The target is an XRE family transcriptional regulator from Coriobacteriia: MAIKDVLPRLRRERGLTQEDLAKKLFITRQAVSRWETGETAPGIDMTKLIAVTLDVPVTELLEMPEHYCQSCGMMFTAPDQHGHEADGTEVEDFCRWCYDDGAYTYETTMEDMIEDCAPRMAEAMGWTVDESASLLGAVLPTLKRWKKSR

The starting design is a 93-residue minibinder: GEDNMSEEEAERIVREILEIARRDLGNPKSAALQILELVKDLTDKERERVFERAIEESKGNKPVEHFLIGLYMVVKAGSTTALALFLYGYSKQ

Predicted structure:
């Protein structure tokens, strides 16, 4: 769902007017209004701040695809992208580049994965590496591989 | 949204979607951006009509079919995040 579809609900659930939220974010009420009408959208850094402010996972504010890898965040578009257990059972949650033959394909930290993957996303999107790292840094902490127990 | 598109216009758009996907699948970013530009001013109903037909006509060409299914999911999400994760998936291959 677009941020314009979820932000009014999340704000109201917390008893906040648009002005109240704007004050918490150190922006104008008009900026919040433009997001809620869909006239503009916040950038990734502001989206992270909104998520912290409203105490929600950032993925409720990012419009995630229905199916994506729980290690690297890639969208699934075909069955052959999935990994498998050692016995050949398909794994729904992970792509074959991150998990296959019953194990993660390589040991890494989340931060190193972002560093490795951000240039590929940047080239794919025509973004800067920093913009891509910002998106991956928002997404990866929410995924099953990297998520801390809560 | 309403579907105000003539059958002739729908047929033209479907042919263009398929031509782009078949020709440029080796460059999925270019194919995706061209198709998104082609459909950007259509209503949700009009987009549904052309994508469903293009996907149906792509049967027998699995790479094209999967690409169009995934791109339509991106269109329905209407988000830069979904597009980024879609294209990023192709960069891993």
């Amino acid at each position: 769902m677009a941020i314009k579809d979820v932000l009014p609900r999340l704000r109201r659930e917390r008893g906040l007017t648009q002005e109240d939220l704007a004050k918490k974010l150190f922006i104008t009420r008009q900026a919040v209004s433009r997001w809620e009408t869909g006239e503009t959208a916040p950038g990734i850094d502001m989206t992270k701040l909104i998520a912290v402010t409203l105490d929600v996972p950032v993925t409720e504010l990012l419009e995630m695809p229905e199916h994506y890898c729980q290690s690297c965040g890639m969208m699934f578009t075909a069955p052959d992208q999935h990994g498998h257990e050692a016995d050949g059972t398909e794994v729904e949650d992970f792509c074959r580049w991150c998990y296959d033959d019953g194990a993660y394909t390589y040991e890494t930290t989340m931060e190193d994965m972002i560093e490795d993957c951000a240039p590929r996303m940047a080239e794919a999107m025509g973004w800067t590496v920093d913009e891509s790292a910002s998106l991956l840094g928002a997404v990866l902490p929410t995924l099953k591989r990297w998520k801390k127990s809560r | 949204g309403e579907d105000n598109m003539s059958e002739e216009e729908a047929e033209r758009i479907v042919r263009e979607i398929l031509e782009i996907a078949r020709r440029d699948l080796g460059n999925p970013k270019s194919a995706a951006l061209q198709i998104l530009e082609l459909v950007k001013d259509l209503t949700d109903k009009e987009r549904e009509r052309v994508f469903e037909r293009a996907i149906e006509e792509s049967k027998g060409n699995k790479p094209v079919e999967h690409f169009l299914i995934g791109l339509y999911m991106v269109v329905k999400a209407g988000s830069t995040t979904a597009l980024a994760l879609f294209l990023y998936g192709y960069s891993k291959q």

The site is largely nonpolar and rich in methionine. Target loops supply M64, P65, C72, M74, M75, W97 and W127, along with the acidic E63, and a target helix adds M121, A124 and M125. The binder meets this surface mainly through its fifth helix, which carries A84, L85 and Y88, with support from helix 4 and the connecting loop. All structures and outcomes here are computed predictions, and none has been checked by experiment.

What happens when the binder takes H66->R in helix 4, S79->H in the loop and A82->H in helix 5?

Computed binding goes down sharply, and the starting design stays. Binder H66 originally touches target A78, S79 hydrogen-bonds to the backbone of target E63, and A82 grazes target E63, P65 and M75. Bulkier side chains may crowd these positions, but the candidate cannot be placed reliably, so its new contacts are unknown.

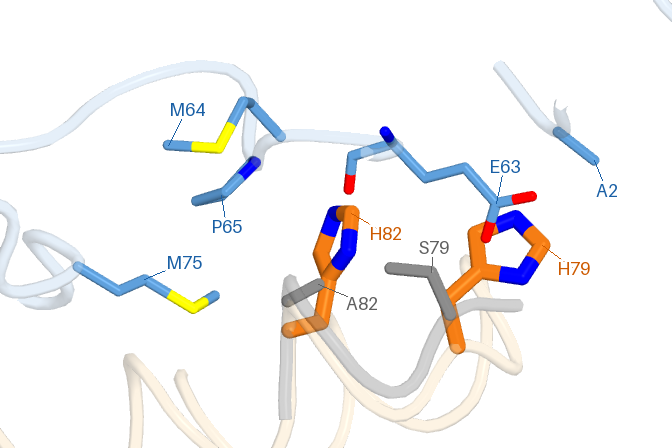
Binder A82->H and S79->H near target E63, P65 and M75, with old side chains gray, new ones orange and target residues blue. The close-ups each come from a single predicted structure, whose polar contacts are dashed; the discussion ignores those that don't recur across predictions.

How do A82->D, A84->D and L87->Y fare in helix 5?

This candidate is predicted to bind far more weakly and is dropped. Binder A84 normally nestles among target M121, M125 and W127, with L87 against target A124 and A82 near target E63. No dependable complex emerges. Plausibly, one aspartate is costly to bury among nonpolar groups while the other is repelled by the glutamate.

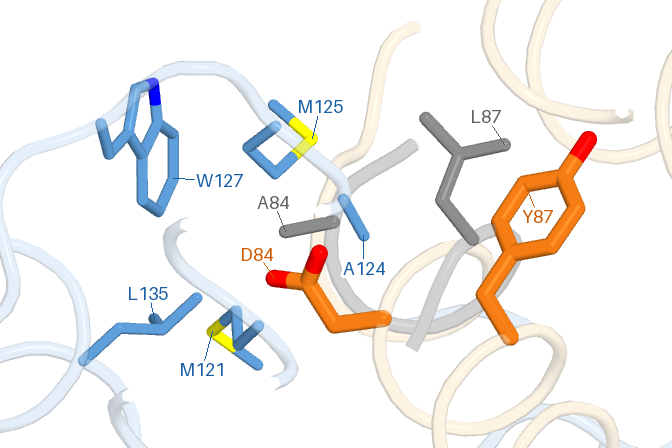
Binder A84->D and L87->Y, overlaid on the earlier pose, with target M121, A124, M125 and W127.

What does K92->R do at the end of helix 5?

Computed binding goes up, making this the best design so far. Like the lysine, the arginine lies against target C72, M74 and W97. Its flat guanidinium group may suit the tryptophan ring, though the contacts do not clearly explain the gain: it also sits near the like charge of target R120, and binder K29 and L87 lose touch with target A124.

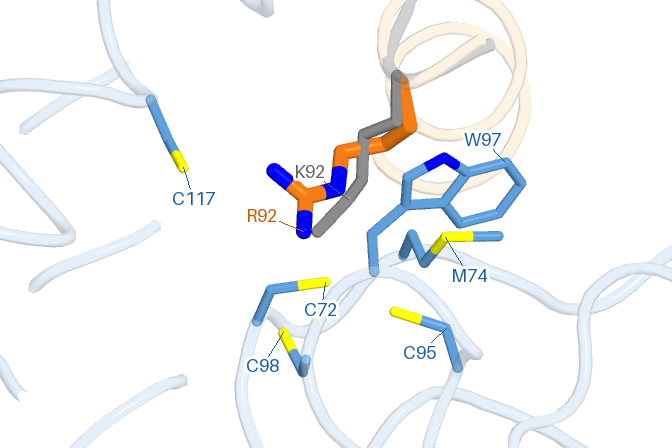
Binder K92->R beside target C72, M74 and W97.

With R92 in place, what follows from M73->V and A77->Q in helix 4, plus Y88->R in helix 5?

Predicted binding is much weaker, so none is kept. Before the change, binder M73 rests on target M75, A77 skims target E63, and Y88 spreads over target C72, G73, M74, C117 and M121. The new arrangement is uncertain. Trading an aromatic ring for a charge in that sulfur-rich patch is a likely cost, though it is not tested alone.

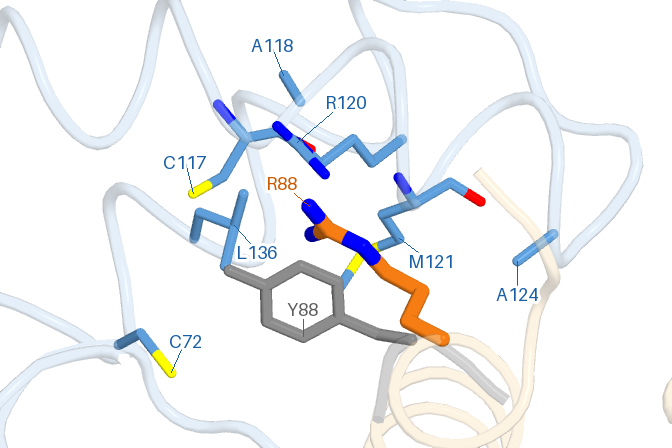
Binder Y88->R, overlaid on the earlier pose, with target C72, C117, R120 and M121.

What about A77->K, S79->L and G89->Y?

Computed binding falls steeply, and the candidate is set aside without a trustworthy placement. Leucine cannot reproduce the serine's hydrogen bond to target E63, which binder A77 also brushes. In helix 5, G89 only just reaches target M74, and there may be too little room for a tyrosine.

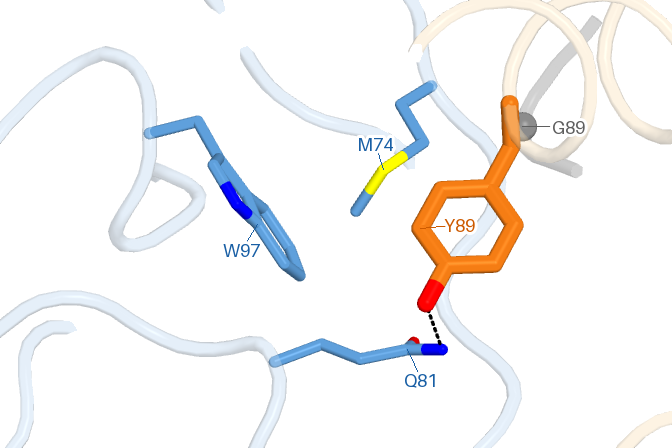
Binder G89->Y near target M74, Q81 and W97.

How does the binder respond to K29->Y in helix 2, together with S79->N and L85->M?

It is predicted to bind more weakly, so these are not adopted. Binder Y29 keeps the hydrogen bond to the target M125 backbone and adds contact with target A124. Binder M85 retains the leucine's partners and extends to target G73, M121, L135 and V139. Binder N79 still hydrogen-bonds to target E63, but no longer to its backbone. That shift may matter, since the extra contacts do not explain the decline.

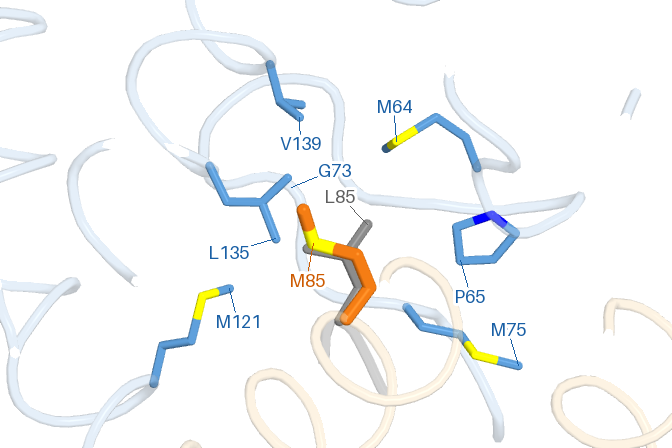
Binder L85->M among target M64, P65, M121, L135 and V139.

What comes of H66->F and V74->N in helix 4, with L83->N in helix 5?

A large drop in computed binding rules them out. The original binder residues touch target T77 and A78 (H66), M75 (V74) and M125 (L83). The candidate has no convincing bound structure, but polar asparagines are probably poor replacements for hydrocarbon side chains facing methionines.

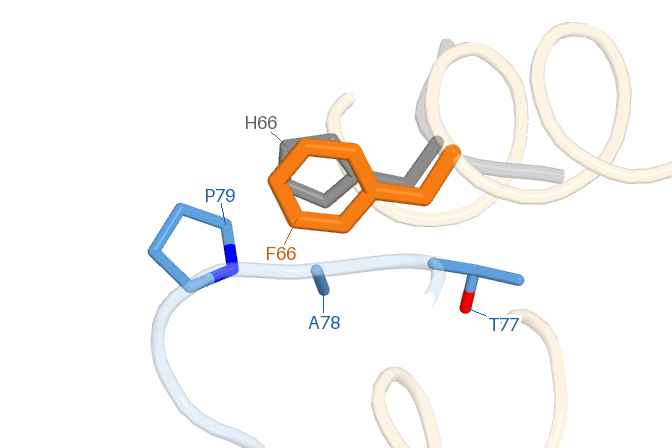
Binder H66->F, overlaid on the earlier pose, beside target T77, A78 and P79.

What is the effect of S79->D, L85->A and L87->K?

The candidate is predicted to bind far more weakly and is discarded. Its docking is unresolved, leaving only the old contacts as a guide. Aspartate would bring a negative charge to target E63, alanine would shrink the contact with target M64 and P65, and lysine would put a charge beside target M125. Any of these could contribute.

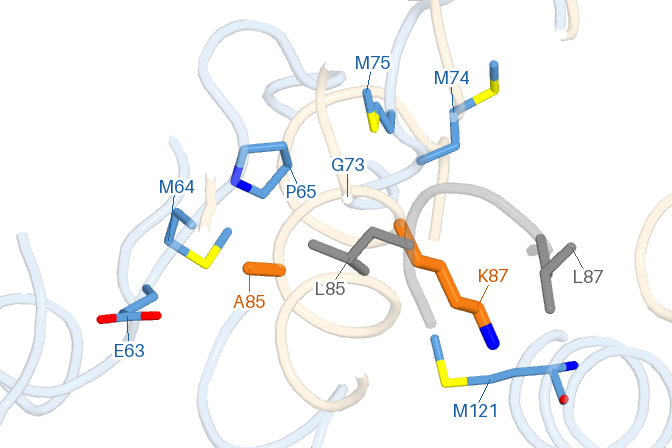
Binder L85->A and L87->K, overlaid on the earlier pose, with target M64, P65, M75 and M121.

Where do L85->F, L87->I and Y88->M lead, all within helix 5?

Computed binding goes down, and the best design so far is unchanged. Binder F85 gives up target P65 but reaches target G73, M121, L135, L136 and V139. Meanwhile, binder I87 loses the leucine's contact with target M125, and M88 loses the tyrosine's contact with target C117. Those losses may outweigh anything the phenylalanine adds.

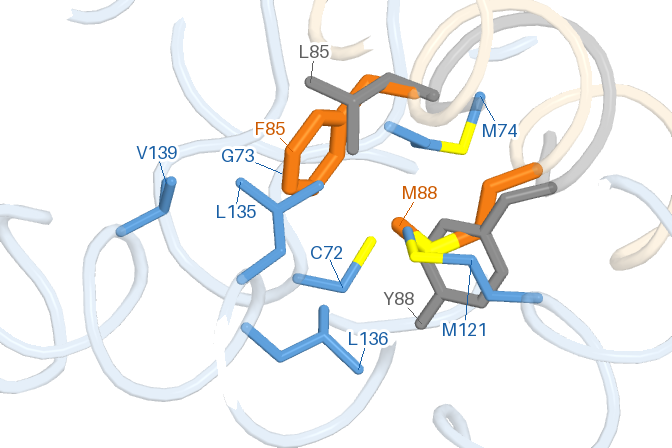
Binder L85->F and Y88->M among target C72, M74, M121, L135 and L136.

Does T80->I, at the start of helix 5, make a difference?

Computed binding stays about level, and threonine is retained. The isoleucine keeps the contact with target W127 and adds target M125, so extra nonpolar surface here seems tolerated but brings no clear benefit.

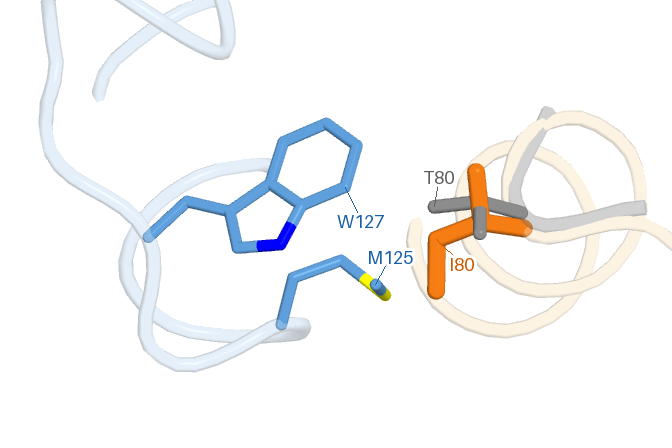
Binder T80->I beside target M125 and W127.

What does S79->A do on its own?

Predicted binding weakens, so serine stays. Alanine still touches target E63 but has no hydroxyl to bond with its backbone. Binder Y88 gains a hydrogen bond to the target C72 backbone and a contact with target L136, apparently without making up the difference. This single substitution suggests that the serine's bond helps anchor the loop.

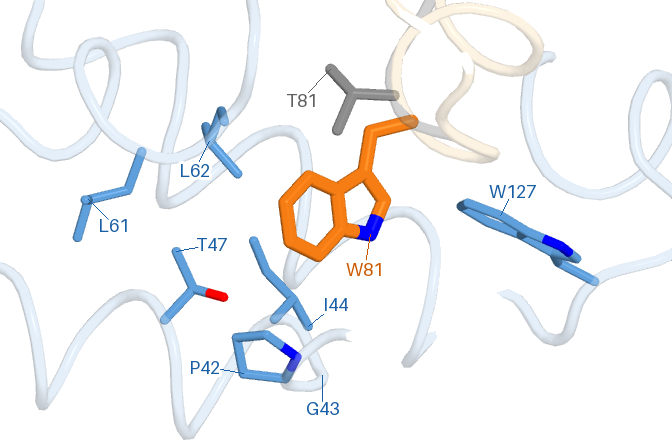
Binder S79->A next to target E63.

How does L85->W fare alone?

Computed binding goes down, and the substitution is rejected. Tryptophan keeps target M64 and P65 and adds G73, M121, L135, L136 and V139, but the backbone-to-backbone hydrogen bond with target M75 disappears. Binder S79 also loses its bond to target E63, and T80 leaves target W127. The large ring seems to fill the pocket at the price of displacing its neighbors.

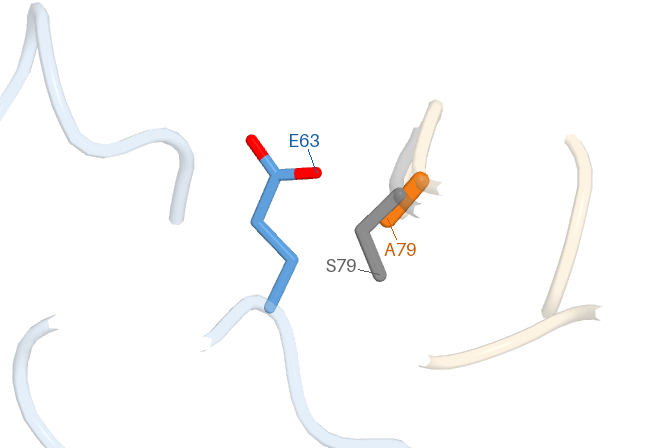
Binder S79->A from the preceding candidate, next to target E63.



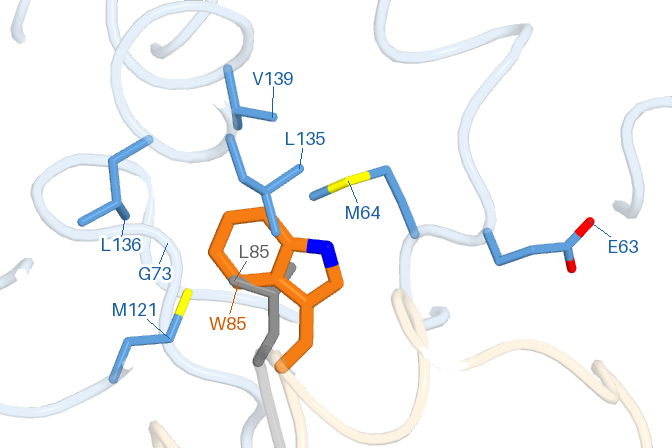
Binder L85->W among target M64, M121, L135, L136 and V139.

What happens with V74->M, L83->V and L85->I?

Much weaker binding is predicted, and none is carried forward. The old binder side chains meet target M75 (V74), M125 (L83), and M64 and P65 (L85), while the new ones cannot be located with confidence. All remain nonpolar, so shape may be the problem: valine and isoleucine branch close to the backbone and generally suit a helix less well than leucine.

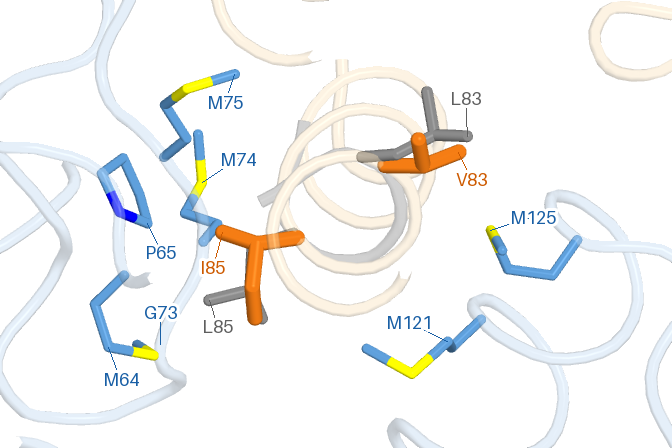
Binder L85->I and L83->V near target M64, P65, M75 and M125.

What comes of L85->F, Y88->F and G89->Q?

This candidate is predicted to bind more tightly and becomes the best design so far. Binder F85 adds target G73, M121, L135, L136 and V139 and, unlike tryptophan, preserves the backbone bond to target M75. Binder F88 loses target G73 but holds C72, M74, C117 and M121. Binder Q89 settles against target M74 and hydrogen-bonds to target Q81, while V74 slips off target M75. Since F85 also appears in a candidate with lower computed binding, its accompanying substitutions seem to matter, and none can take sole credit.

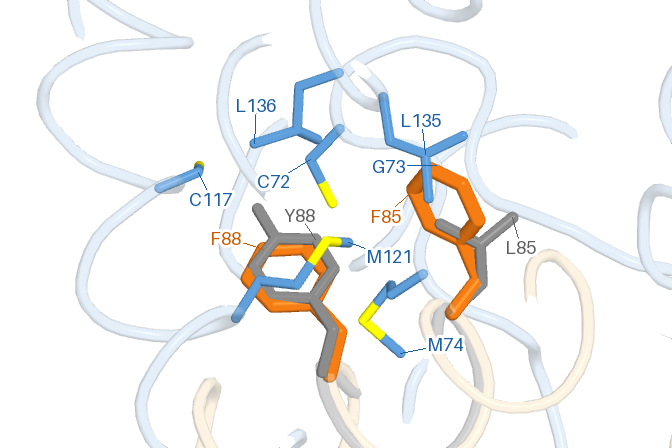
Binder L85->F and Y88->F among target C72, M74, C117, M121 and L135.

On that design, what do M73->R and A77->L in helix 4 do alongside L83->M?

Computed binding goes up, and all three join the best design so far. Binder L77 makes firmer contact with target E63 than alanine does, while R73 and M83 keep their predecessors' partners, target M75 and M125. Binder V74 regains target M75, although K29 loses its hydrogen bond to target M125. A closer fit of helix 4 is a possible reason, but the effects are not separated.

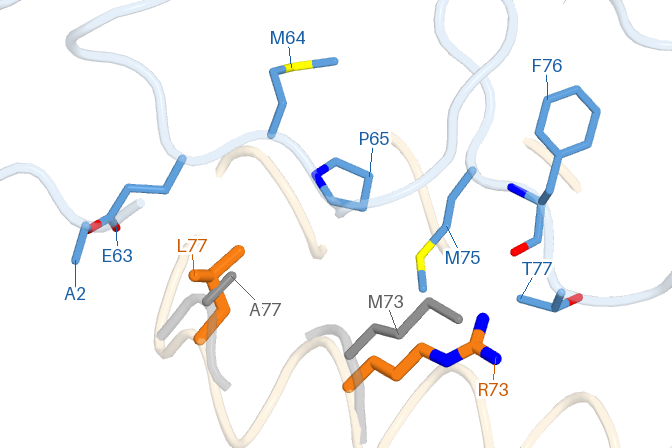
Binder M73->R and A77->L near target E63, P65 and M75.

Does S58->T in helix 3 change anything?

Predicted binding is essentially the same, and serine remains. Neither side chain makes lasting contact with the target, which fits the neutral result.

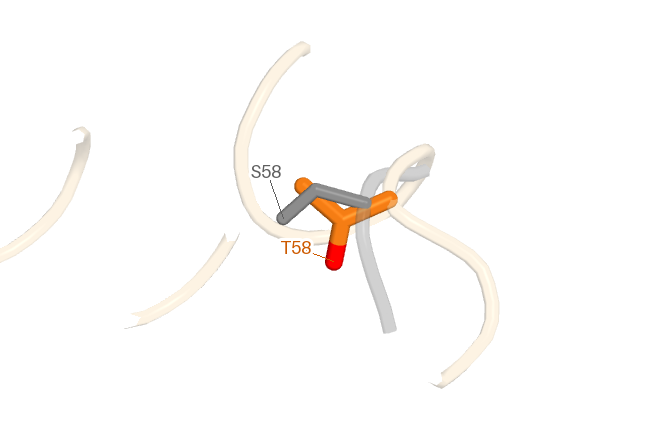
Binder S58->T, with no target residue close enough to be drawn.

What follows from R73->N, L77->D and L87->F?

Computed binding drops a long way, and the candidate is not kept. Binder N73 and D77 now scarcely reach target M75 and E63, respectively, and the aspartate probably repels that glutamate. Binder F87 still meets target M125, but K29 loses that residue and S91 loses target R120. A loosening of helix 4 could account for part of the fall.

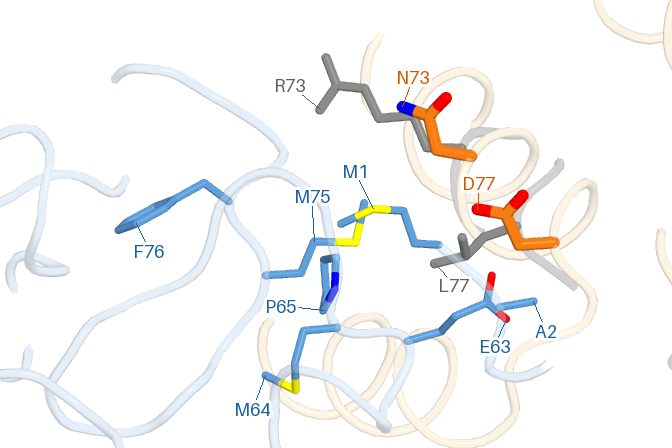
Binder L77->D and R73->N near target E63, P65 and M75.

The best design overall carries M73->R, A77->L, L83->M, L85->F, Y88->F, G89->Q and K92->R. It has a confidently modelled interface and is predicted to bind far more tightly than the start.

Its sequence is: GEDNMSEEEAERIVREILEIARRDLGNPKSAALQILELVKDLTDKERERVFERAIEESKGNKPVEHFLIGLYRVVKLGSTTAMAFFLFQYSRQ

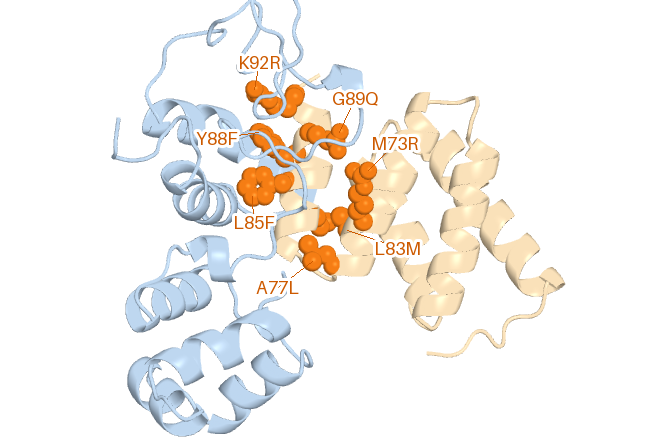
The whole final complex, with the target pale blue, the binder pale orange and side chains that differ from the start as orange spheres.

The predictions favor a nonpolar face on binder helix 5: a small A84 against target M121, M125 and W127, F85 reaching toward target L135, L136 and V139, an aromatic ring at 88, and leucine or methionine side chains like M83 and L87 over target M125. Around this core they favor binder R92 beside target W97, Q89 bonding to target Q81, and R73, V74 and L77 covering target M75 and E63. Of the retained substitutions, only K92->R is tested alone.

They also favor preserving the hydrogen bonds from binder S79 and the backbone of position 85 to the target backbone at E63 and M75. They argue against charges at binder positions 84, 87 and 88, acids near target E63, and tryptophan at 85, where added contacts come with the loss of those bonds.